The starting design is an 80-residue helical minibinder, and its target is an archaeal S-adenosylmethionine decarboxylase proenzyme. At the outset the binder has no well-defined position on the target, so none of its contacts can be trusted. All structures and binding outcomes here come from computation, not experimental measurement.

Target sequence: MPKEETKKYPLIKPIKVNELLVDLYHCQADLNNETALLTLVTEAAKKAGAHVLQASVHRFSPMGCSVVVILKETHISIHTWPEFGFAALDIFLCGESLDPYVAWNHIKEALKPETFEIKELPREIK

Starting binder sequence: NREVERYIRRMKRLQKKTLRALKAGDEEAFERYVRAFYKTMLKARRAARKAGDEEGLETIRKLQREMFHDNEEVREAAAQ

Modelled complex:
Amino acid sequence: MPKEETKKYPLIKPIKVNELLVDLYHCQADLNNETALLTLVTEAAKKAGAHVLQASVHRFSPMGCSVVVILKETHISIHTWPEFGFAALDIFLCGESLDPYVAWNHIKEALKPETFEIKELPREIK
Amino acid sequence: NREVERYIRRMKRLQKKTLRALKAGDEEAFERYVRAFYKTMLKARRAARKAGDEEGLETIRKLQREMFHDNEEVREAAAQ
Repeated sequence: MPKEETKKYPLIKPIKVNELLVDLYHCQADLNNETALLTLVTEAAKKAGAHVLQASVHRFSPMGCSVVVILKETHISIHTWPEFGFAALDIFLCGESLDPYVAWNHIKEALKPETFEIKELPREIK
Repeated sequence: NREVERYIRRMKRLQKKTLRALKAGDEEAFERYVRAFYKTMLKARRAARKAGDEEGLETIRKLQREMFHDNEEVREAAAQ
């Protein structure tokens, strides 16, 4: 008679996600407003279906901001160099139905970069 | 464009004030003038784009490079 409890853990499928690293060039929006950037990243996460746990903001001298938003689904971060109009964006969403491009499109519309480069980094959690 | 030219003149004045503040060791004034330069640049770029002022856009880009990229004294102060 088999035991009531199972000694076998459920089969865990590897989780596959694409982390987006985006370099934004010559952004037309104000890259030195830390409060607006925090709101922007937080709203981008929510639009993508993520859940915000914590957020940190730091304003550098003479200019520049770092925003890191910790999510139940990992993180989104942005670092700005207003003097160059440049921002470095990292979107790492660990969720089966989460699309990082939803968050990227929201941020792109707000920051209005003249050009950008996207690098997709596949991650396999196994 | 007349509005763009006004912003460009203000950017040039702020650049000079920034360098003077840096040389005087006035950290508070340095940060204030750098931020003002950046905000003025944003306004100038917006006005130039609306007016189709391509020469204005090039001038603004050149001033940005001079202020933040090409100025050895500014770069060296940031490295400290």

Each variant is built on the current lead, initially the starting design, and compared with it. Substitutions are always in the binder.

The first variant changes arginine 45 to alanine in helix 2 and phenylalanine 68 to lysine in helix 3. Predicted call: worse. One site loses a positive charge and the other gains one in place of a ring, but the binder still has no reliable placement.

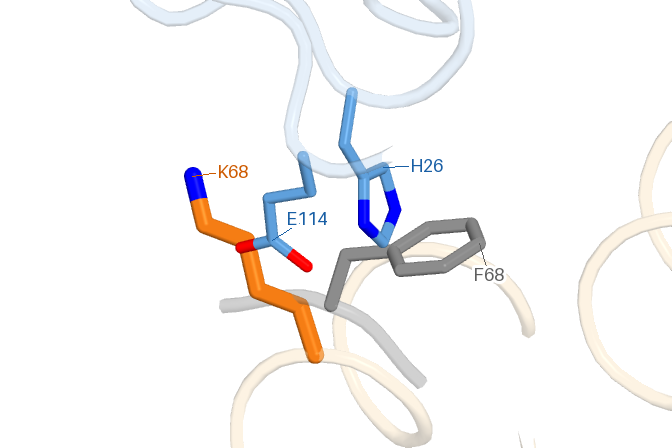
Phenylalanine 68 to lysine near target His26 and Glu114, with the old binder overlaid on the new pose; old side chains are gray, new ones orange and target residues blue. Throughout, dashed lines are the polar contacts of just the one model drawn; the text goes by what most predictions agree on, which may be fewer bonds.

With phenylalanine 68 to histidine alone, the variant is predicted to bind less strongly than the current lead. Histidine keeps a flat ring but is smaller and more polar. A hydrophobic group may matter here, though the uncertain pose cannot confirm that.

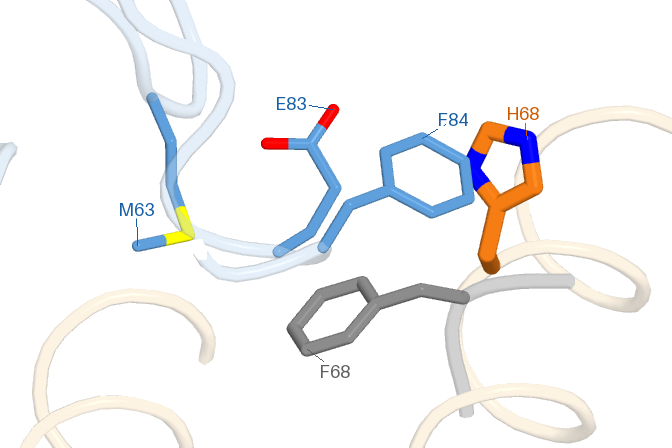
Phenylalanine 68 to histidine, with target Met63, Glu83 and Phe84.

Our calculations indicate that arginine 45 to methionine with phenylalanine 68 to leucine disfavors complex formation. Both new side chains are hydrophobic, yet the extra greasy surface does not settle the binder anywhere.

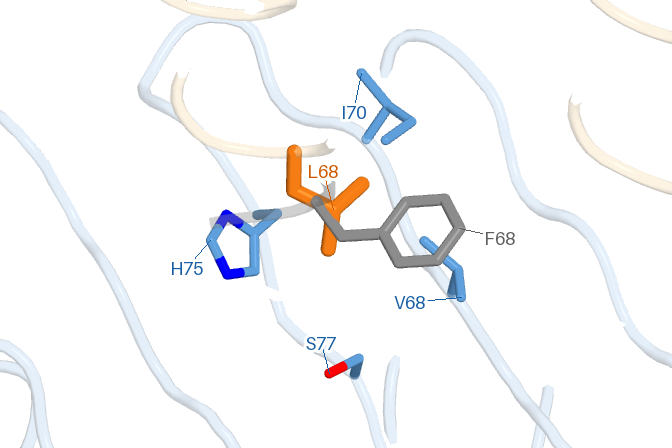
Phenylalanine 68 to leucine, old binder overlaid on the new pose, with target Val68, Ile70, His75 and Ser77.

The arginine 49 to phenylalanine variant is expected to bind the target worse. This helix 2 position gives up its charge and hydrogen-bond donors for a rigid ring, and there are no dependable contacts to say which change matters.

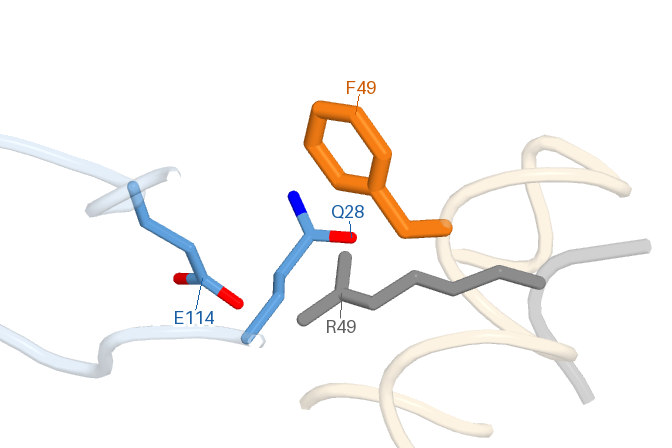
Arginine 49 to phenylalanine, with target Gln28 and Glu114.

For glutamine 64 to proline, the computed call is worse. Proline lacks the backbone NH that a helix relies on, so it may disturb helix 3, and it also removes a polar side chain. The pose stays unresolved.

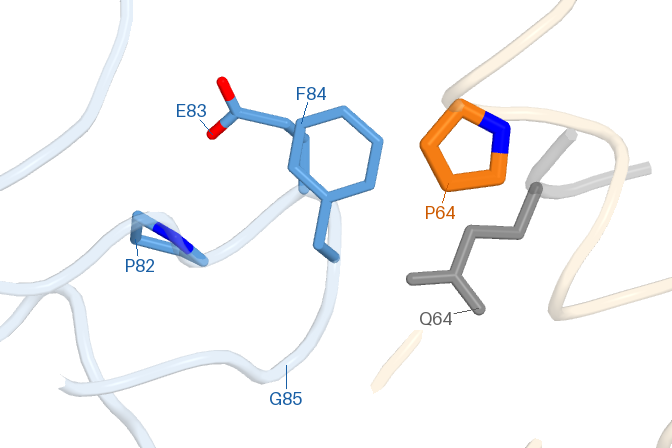
Glutamine 64 to proline, with target Pro82, Glu83, Phe84 and Gly85.

Next come valine 34 to methionine and leucine 42 to asparagine, both in helix 2. The variant is modelled as binding less strongly than the current lead. Asparagine is more polar than leucine and less suited to a helix, but the two effects cannot be separated, and no clear interface appears.

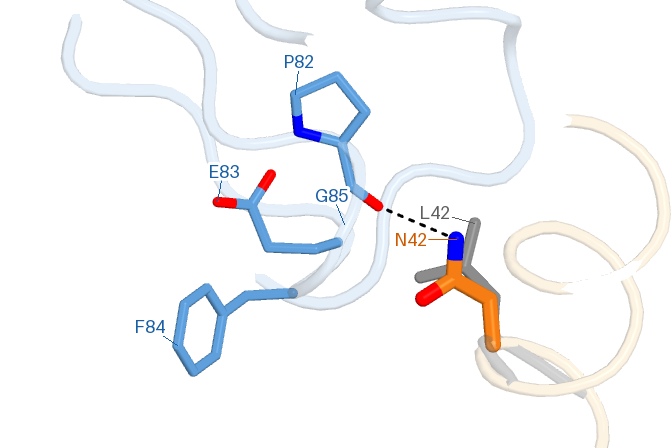
Leucine 42 to asparagine, old binder overlaid on the new pose, with target Pro82, Glu83, Phe84 and Gly85.

Phenylalanine 30 to leucine with leucine 42 to glutamate is calculated to disfavor the complex. The pair shrinks one hydrophobic side chain on helix 2 and replaces another with an acid, leaving the placement in doubt.

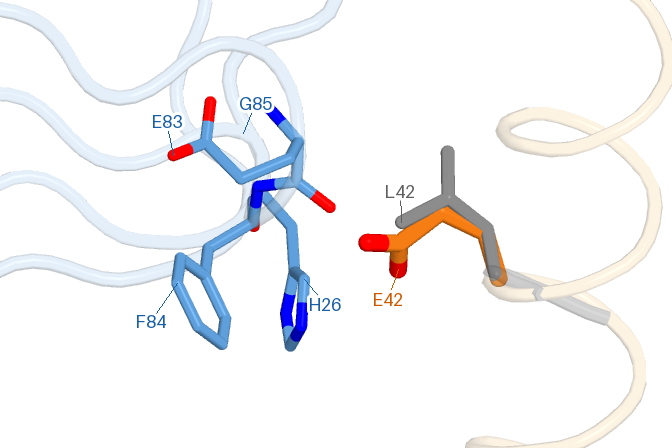
Leucine 42 to glutamate, old binder overlaid on the new pose, with target His26, Glu83, Phe84 and Gly85.

The variant carrying tyrosine 38 to arginine and arginine 49 to tyrosine is predicted to bind worse. In effect, a ring and a positive charge trade places along helix 2. Neither arrangement gives contacts firm enough to explain the difference.

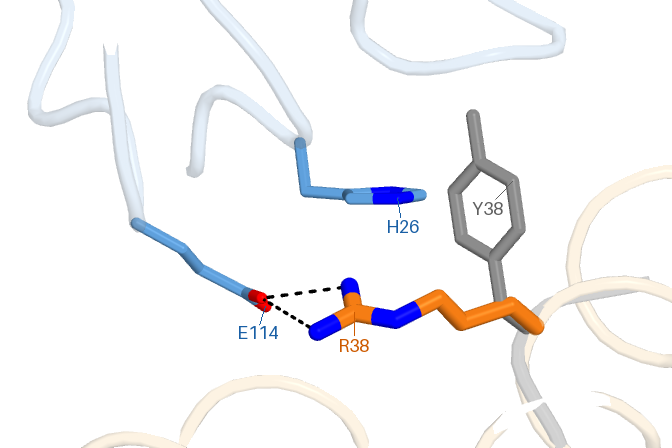
Tyrosine 38 to arginine, old binder overlaid on the new pose, with target His26 and Glu114.

Lysine 39 to histidine with leucine 42 to valine also gets a predicted call of worse. Histidine is shorter than lysine and mostly uncharged, while valine has less reach and helix preference than leucine. The binder again lacks a convincing position.

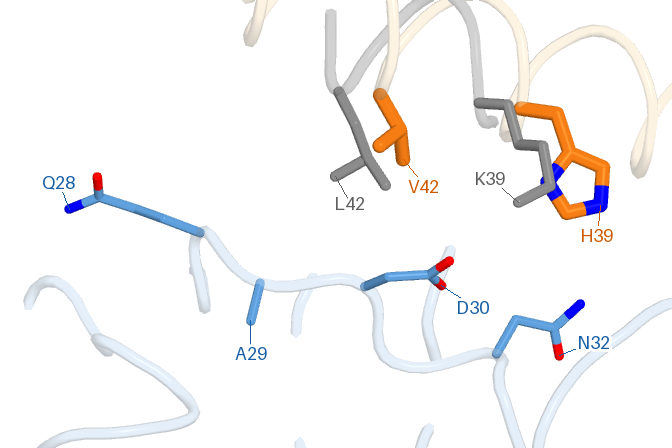
Leucine 42 to valine and lysine 39 to histidine, with target Gln28, Ala29, Asp30 and Asn32.

When tyrosine 38 to methionine is paired with phenylalanine 68 to tyrosine, predicted binding is weaker than the current lead's. Position 38 loses its ring and hydroxyl as position 68 gains a hydroxyl. With the pose uncertain, the cause is too.

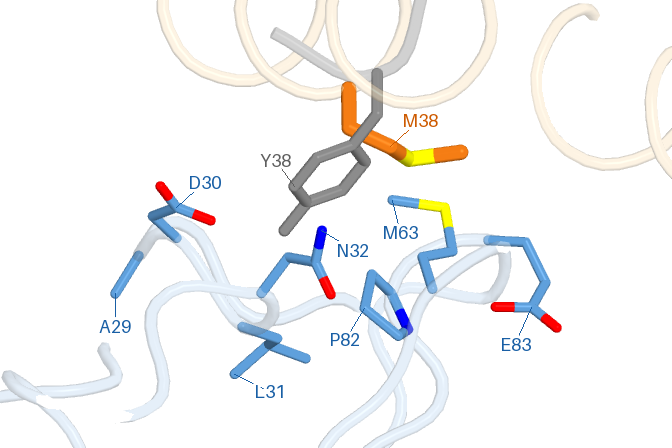
Tyrosine 38 to methionine, with target Ala29, Asp30, Leu31, Asn32, Met63, Pro82 and Glu83.

The calculations indicate that tyrosine 38 to glutamate with phenylalanine 68 to tryptophan disfavors complex formation. An acid replaces one ring and a bulkier ring replaces the other, without producing a trustworthy interface.

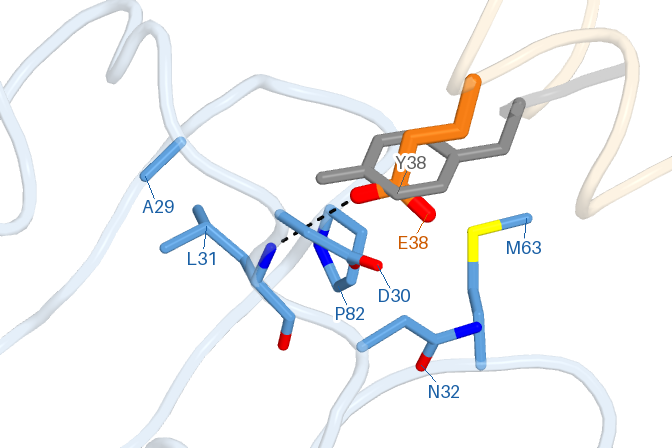
Tyrosine 38 to glutamate, with target Ala29, Asp30, Leu31, Asn32, Met63 and Pro82.

The histidine 69 to serine variant is predicted to bind about as well as the current lead. The small serine on helix 3 only grazes the target's Phe84, apparently too little to matter. The starting design remains the lead.

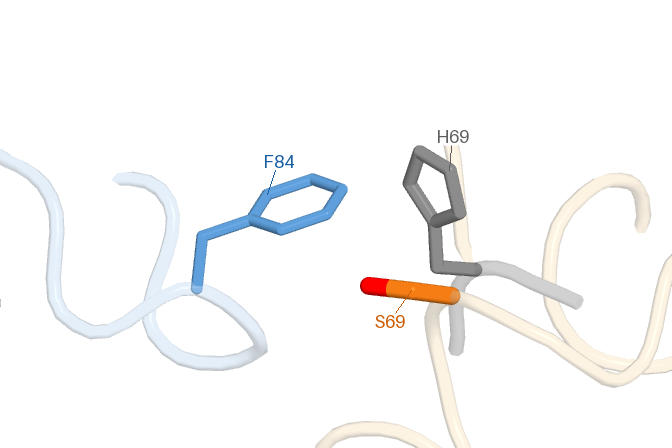
Histidine 69 to serine, with target Phe84.

Arginine 61 to threonine in helix 3 comes with alanine 78 to methionine in helix 4. Predicted call: far better. The binder now takes a defined position, with its Met78 resting against the target's Pro62, Met63 and Glu83. A long, flexible, nonpolar side chain suits that proline and methionine surface, and reaches much farther than alanine can. Binder Thr61 makes no lasting target contact, so the methionine is the more visible explanation, though neither substitution is tested alone. Both are carried forward.

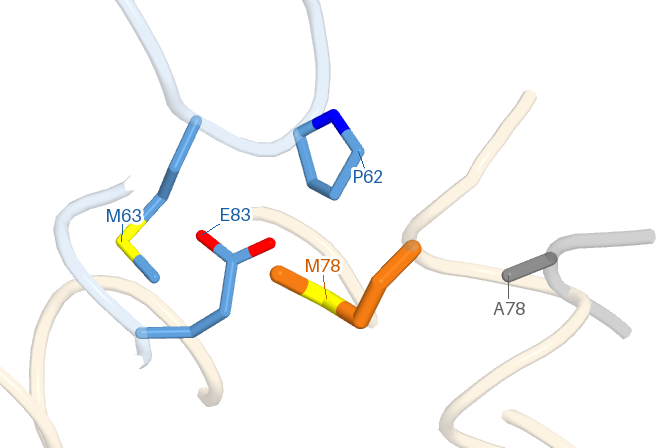
Alanine 78 to methionine, old binder overlaid on the new pose, with target Pro62, Met63 and Glu83.

With aspartate 70 to glutamate, the variant is predicted to bind more strongly than the current lead. Neither residue holds a steady contact with the target, but two hydrogen bonds appear elsewhere: binder Arg35 to the backbone of target Phe60, and binder His69 to the backbone of target Glu83. Glutamate is more comfortable in a helix than aspartate, so it may help indirectly by steadying helix 3. This variant becomes the lead.

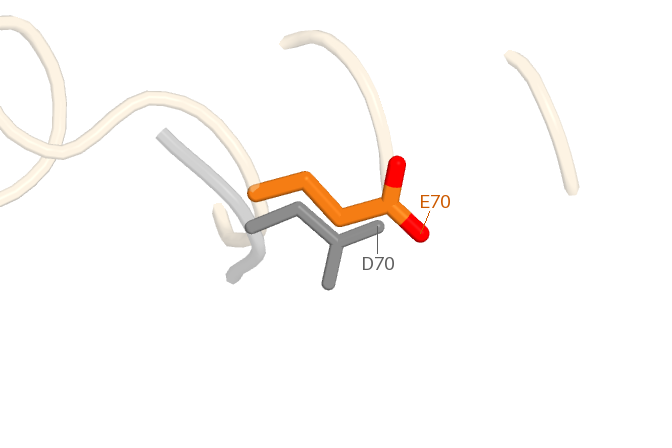
Aspartate 70 to glutamate, with no target residue near enough to be drawn.

Our calculations indicate that phenylalanine 30 to leucine with glutamate 31 to aspartate strongly disfavors complex formation. In the lead, both binder residues lie against the target's Pro62, and Glu31 also hydrogen bonds to target Ser61. After the change, the binder loses its defined position. These conservative-looking substitutions both shorten a side chain, which suggests that reach toward this loop matters, though either could be responsible.

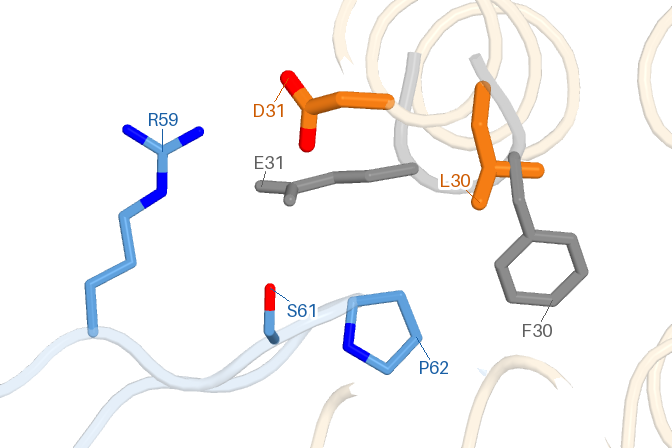
Glutamate 31 to aspartate and phenylalanine 30 to leucine, with target Arg59, Ser61 and Pro62.

The variant with arginine 49 to isoleucine and methionine 78 to leucine is expected to bind far worse. Binder Arg49 lies along target Gln28, whereas isoleucine only brushes Gln28 and Glu114. At position 78, leucine keeps the target's Pro62 but loses Met63 and Glu83. The binder shifts, its Phe30 leaves target Pro62, and its Arg35 loses the bond to the target's Phe60 backbone. Shorter, branched side chains seem unable to cover the same ground, although their individual shares of the loss are unknown.

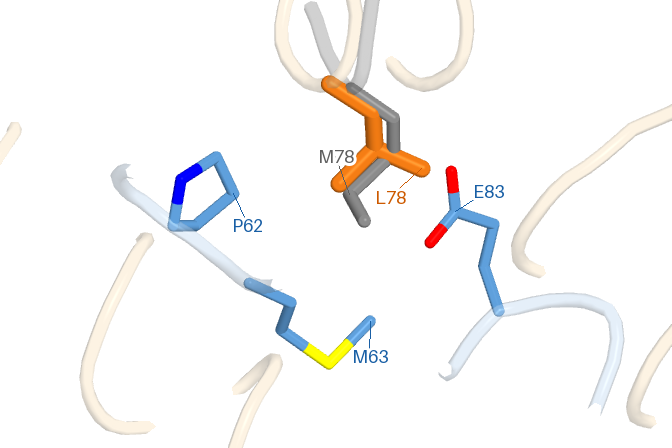
Methionine 78 to leucine, with target Pro62, Met63 and Glu83.

For arginine 35 to glutamine with arginine 46 to alanine, both in helix 2, the computed call is better. Binder Arg35 hydrogen bonds to the backbone of target Phe60 and Pro62, but brings its positive charge close to the target's Arg59. Neutral glutamine keeps the Pro62 bond, gives up the Phe60 bond and nestles against target Met63. Relief from repulsion plausibly outweighs the lost bond. Position 46 has no persistent target contact before or after, though an indirect contribution remains possible. Both substitutions join the lead.

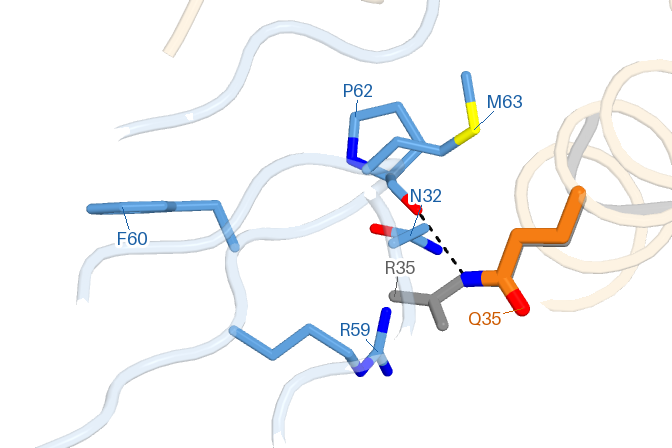
Arginine 35 to glutamine, with target Asn32, Arg59, Phe60, Pro62 and Met63.

Valine 34 to tyrosine with alanine 77 to leucine gives a variant predicted to bind less strongly than the current lead. Binder Val34 touches only target Met63, while tyrosine spreads over Pro62, Met63 and Glu83 and hydrogen bonds to Glu83. Meanwhile, binder Met78 loses its packing against Pro62 and Met63, and Leu77 in helix 4 lacks even the alanine's light touch on Pro62. The tyrosine may be crowding out the methionine, or the leucine may be moving helix 4. New contacts at one position can come at another's expense.

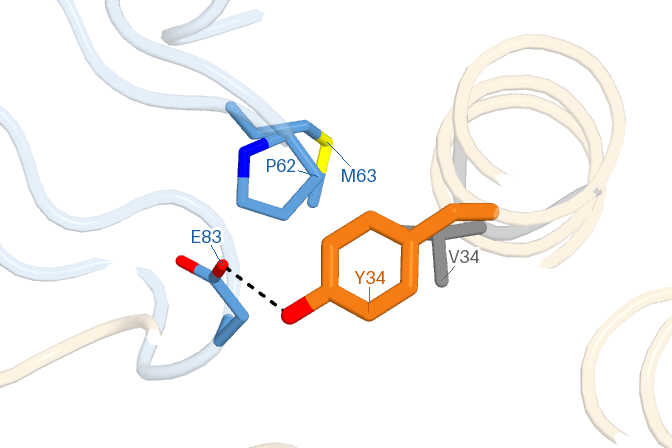
Valine 34 to tyrosine, with target Pro62, Met63 and Glu83.

Tyrosine 38 to lysine is calculated to strongly disfavor complex formation. The binder's tyrosine hydrogen bonds to the backbone of target Ala29 and Leu31, and sits against Asp30, Asn32, Met63 and Pro82. With lysine, the binder adopts a different pose, and the new side chain meets target Phe60, Trp81 and the backbone of Thr80. Because this substitution stands alone, it is good evidence that Tyr38 anchors the modelled interface, probably by combining a broad ring with a well-placed hydroxyl.

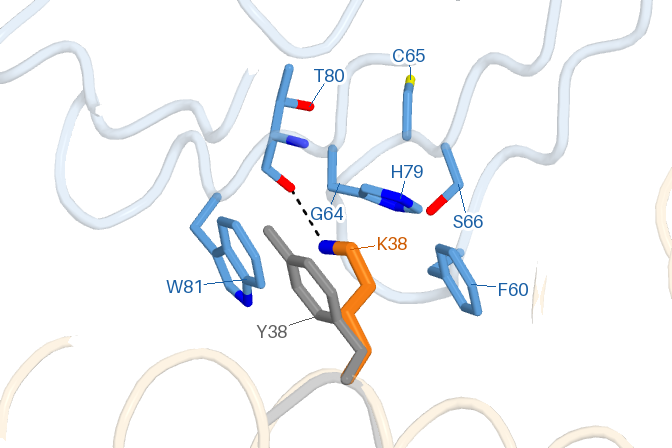
Tyrosine 38 to lysine, old binder overlaid on the new pose, with target Phe60, Gly64, Cys65, Ser66, His79, Thr80 and Trp81.

The best design overall carries arginine 35 to glutamine, arginine 46 to alanine, arginine 61 to threonine, aspartate 70 to glutamate and alanine 78 to methionine. It is predicted to bind far better than the start, with a confidently modelled interface.

Final binder sequence: NREVERYIRRMKRLQKKTLRALKAGDEEAFERYVQAFYKTMLKARAAARKAGDEEGLETITKLQREMFHENEEVREAMAQ

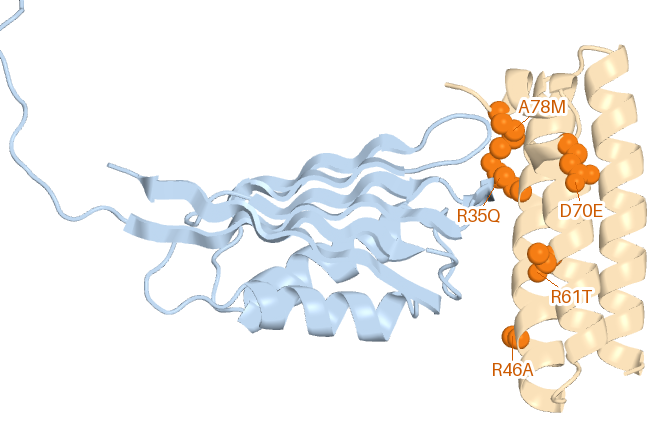
The final complex, with the target pale blue, the binder pale orange and side chains that differ from the start as orange spheres.

The predictions favor a binder that spans three parts of this target: the loop from Gln28 to Asn32, the loop from Phe60 to Met63, and the helical stretch from Pro82 to Phe84. Binder Tyr38 touches all three, and none of the variants that replace it comes out ahead. Beside it, binder Lys39 forms a salt bridge with target Asp30, Leu42 leans on that same residue, and the long, polar Arg49 hydrogen bonds to Gln28.

Around the target's Pro62 and Met63, the models favor nonpolar side chains that fit together: an aromatic Phe30, a compact Val34 and a long, unbranched Met78. Binder Glu31 supplies the reach to bond with target Ser61, and Gln35 offers a neutral hydrogen-bond donor near target Arg59. On helix 3, Phe68 covers target Met63 and Glu83, while Gln64 and His69 bond to the Glu83 backbone. The evidence for positions 39, 42, 64, 68 and 69 is weaker, since they are varied only before the pose settles, and serine at 69 makes little difference then.

The predictions argue against positive charge beside the target's Arg59, shorter side chains at binder positions 30 and 31 or 49 and 78, added bulk at 34 and 77 together, and above all the loss of the tyrosine at 38.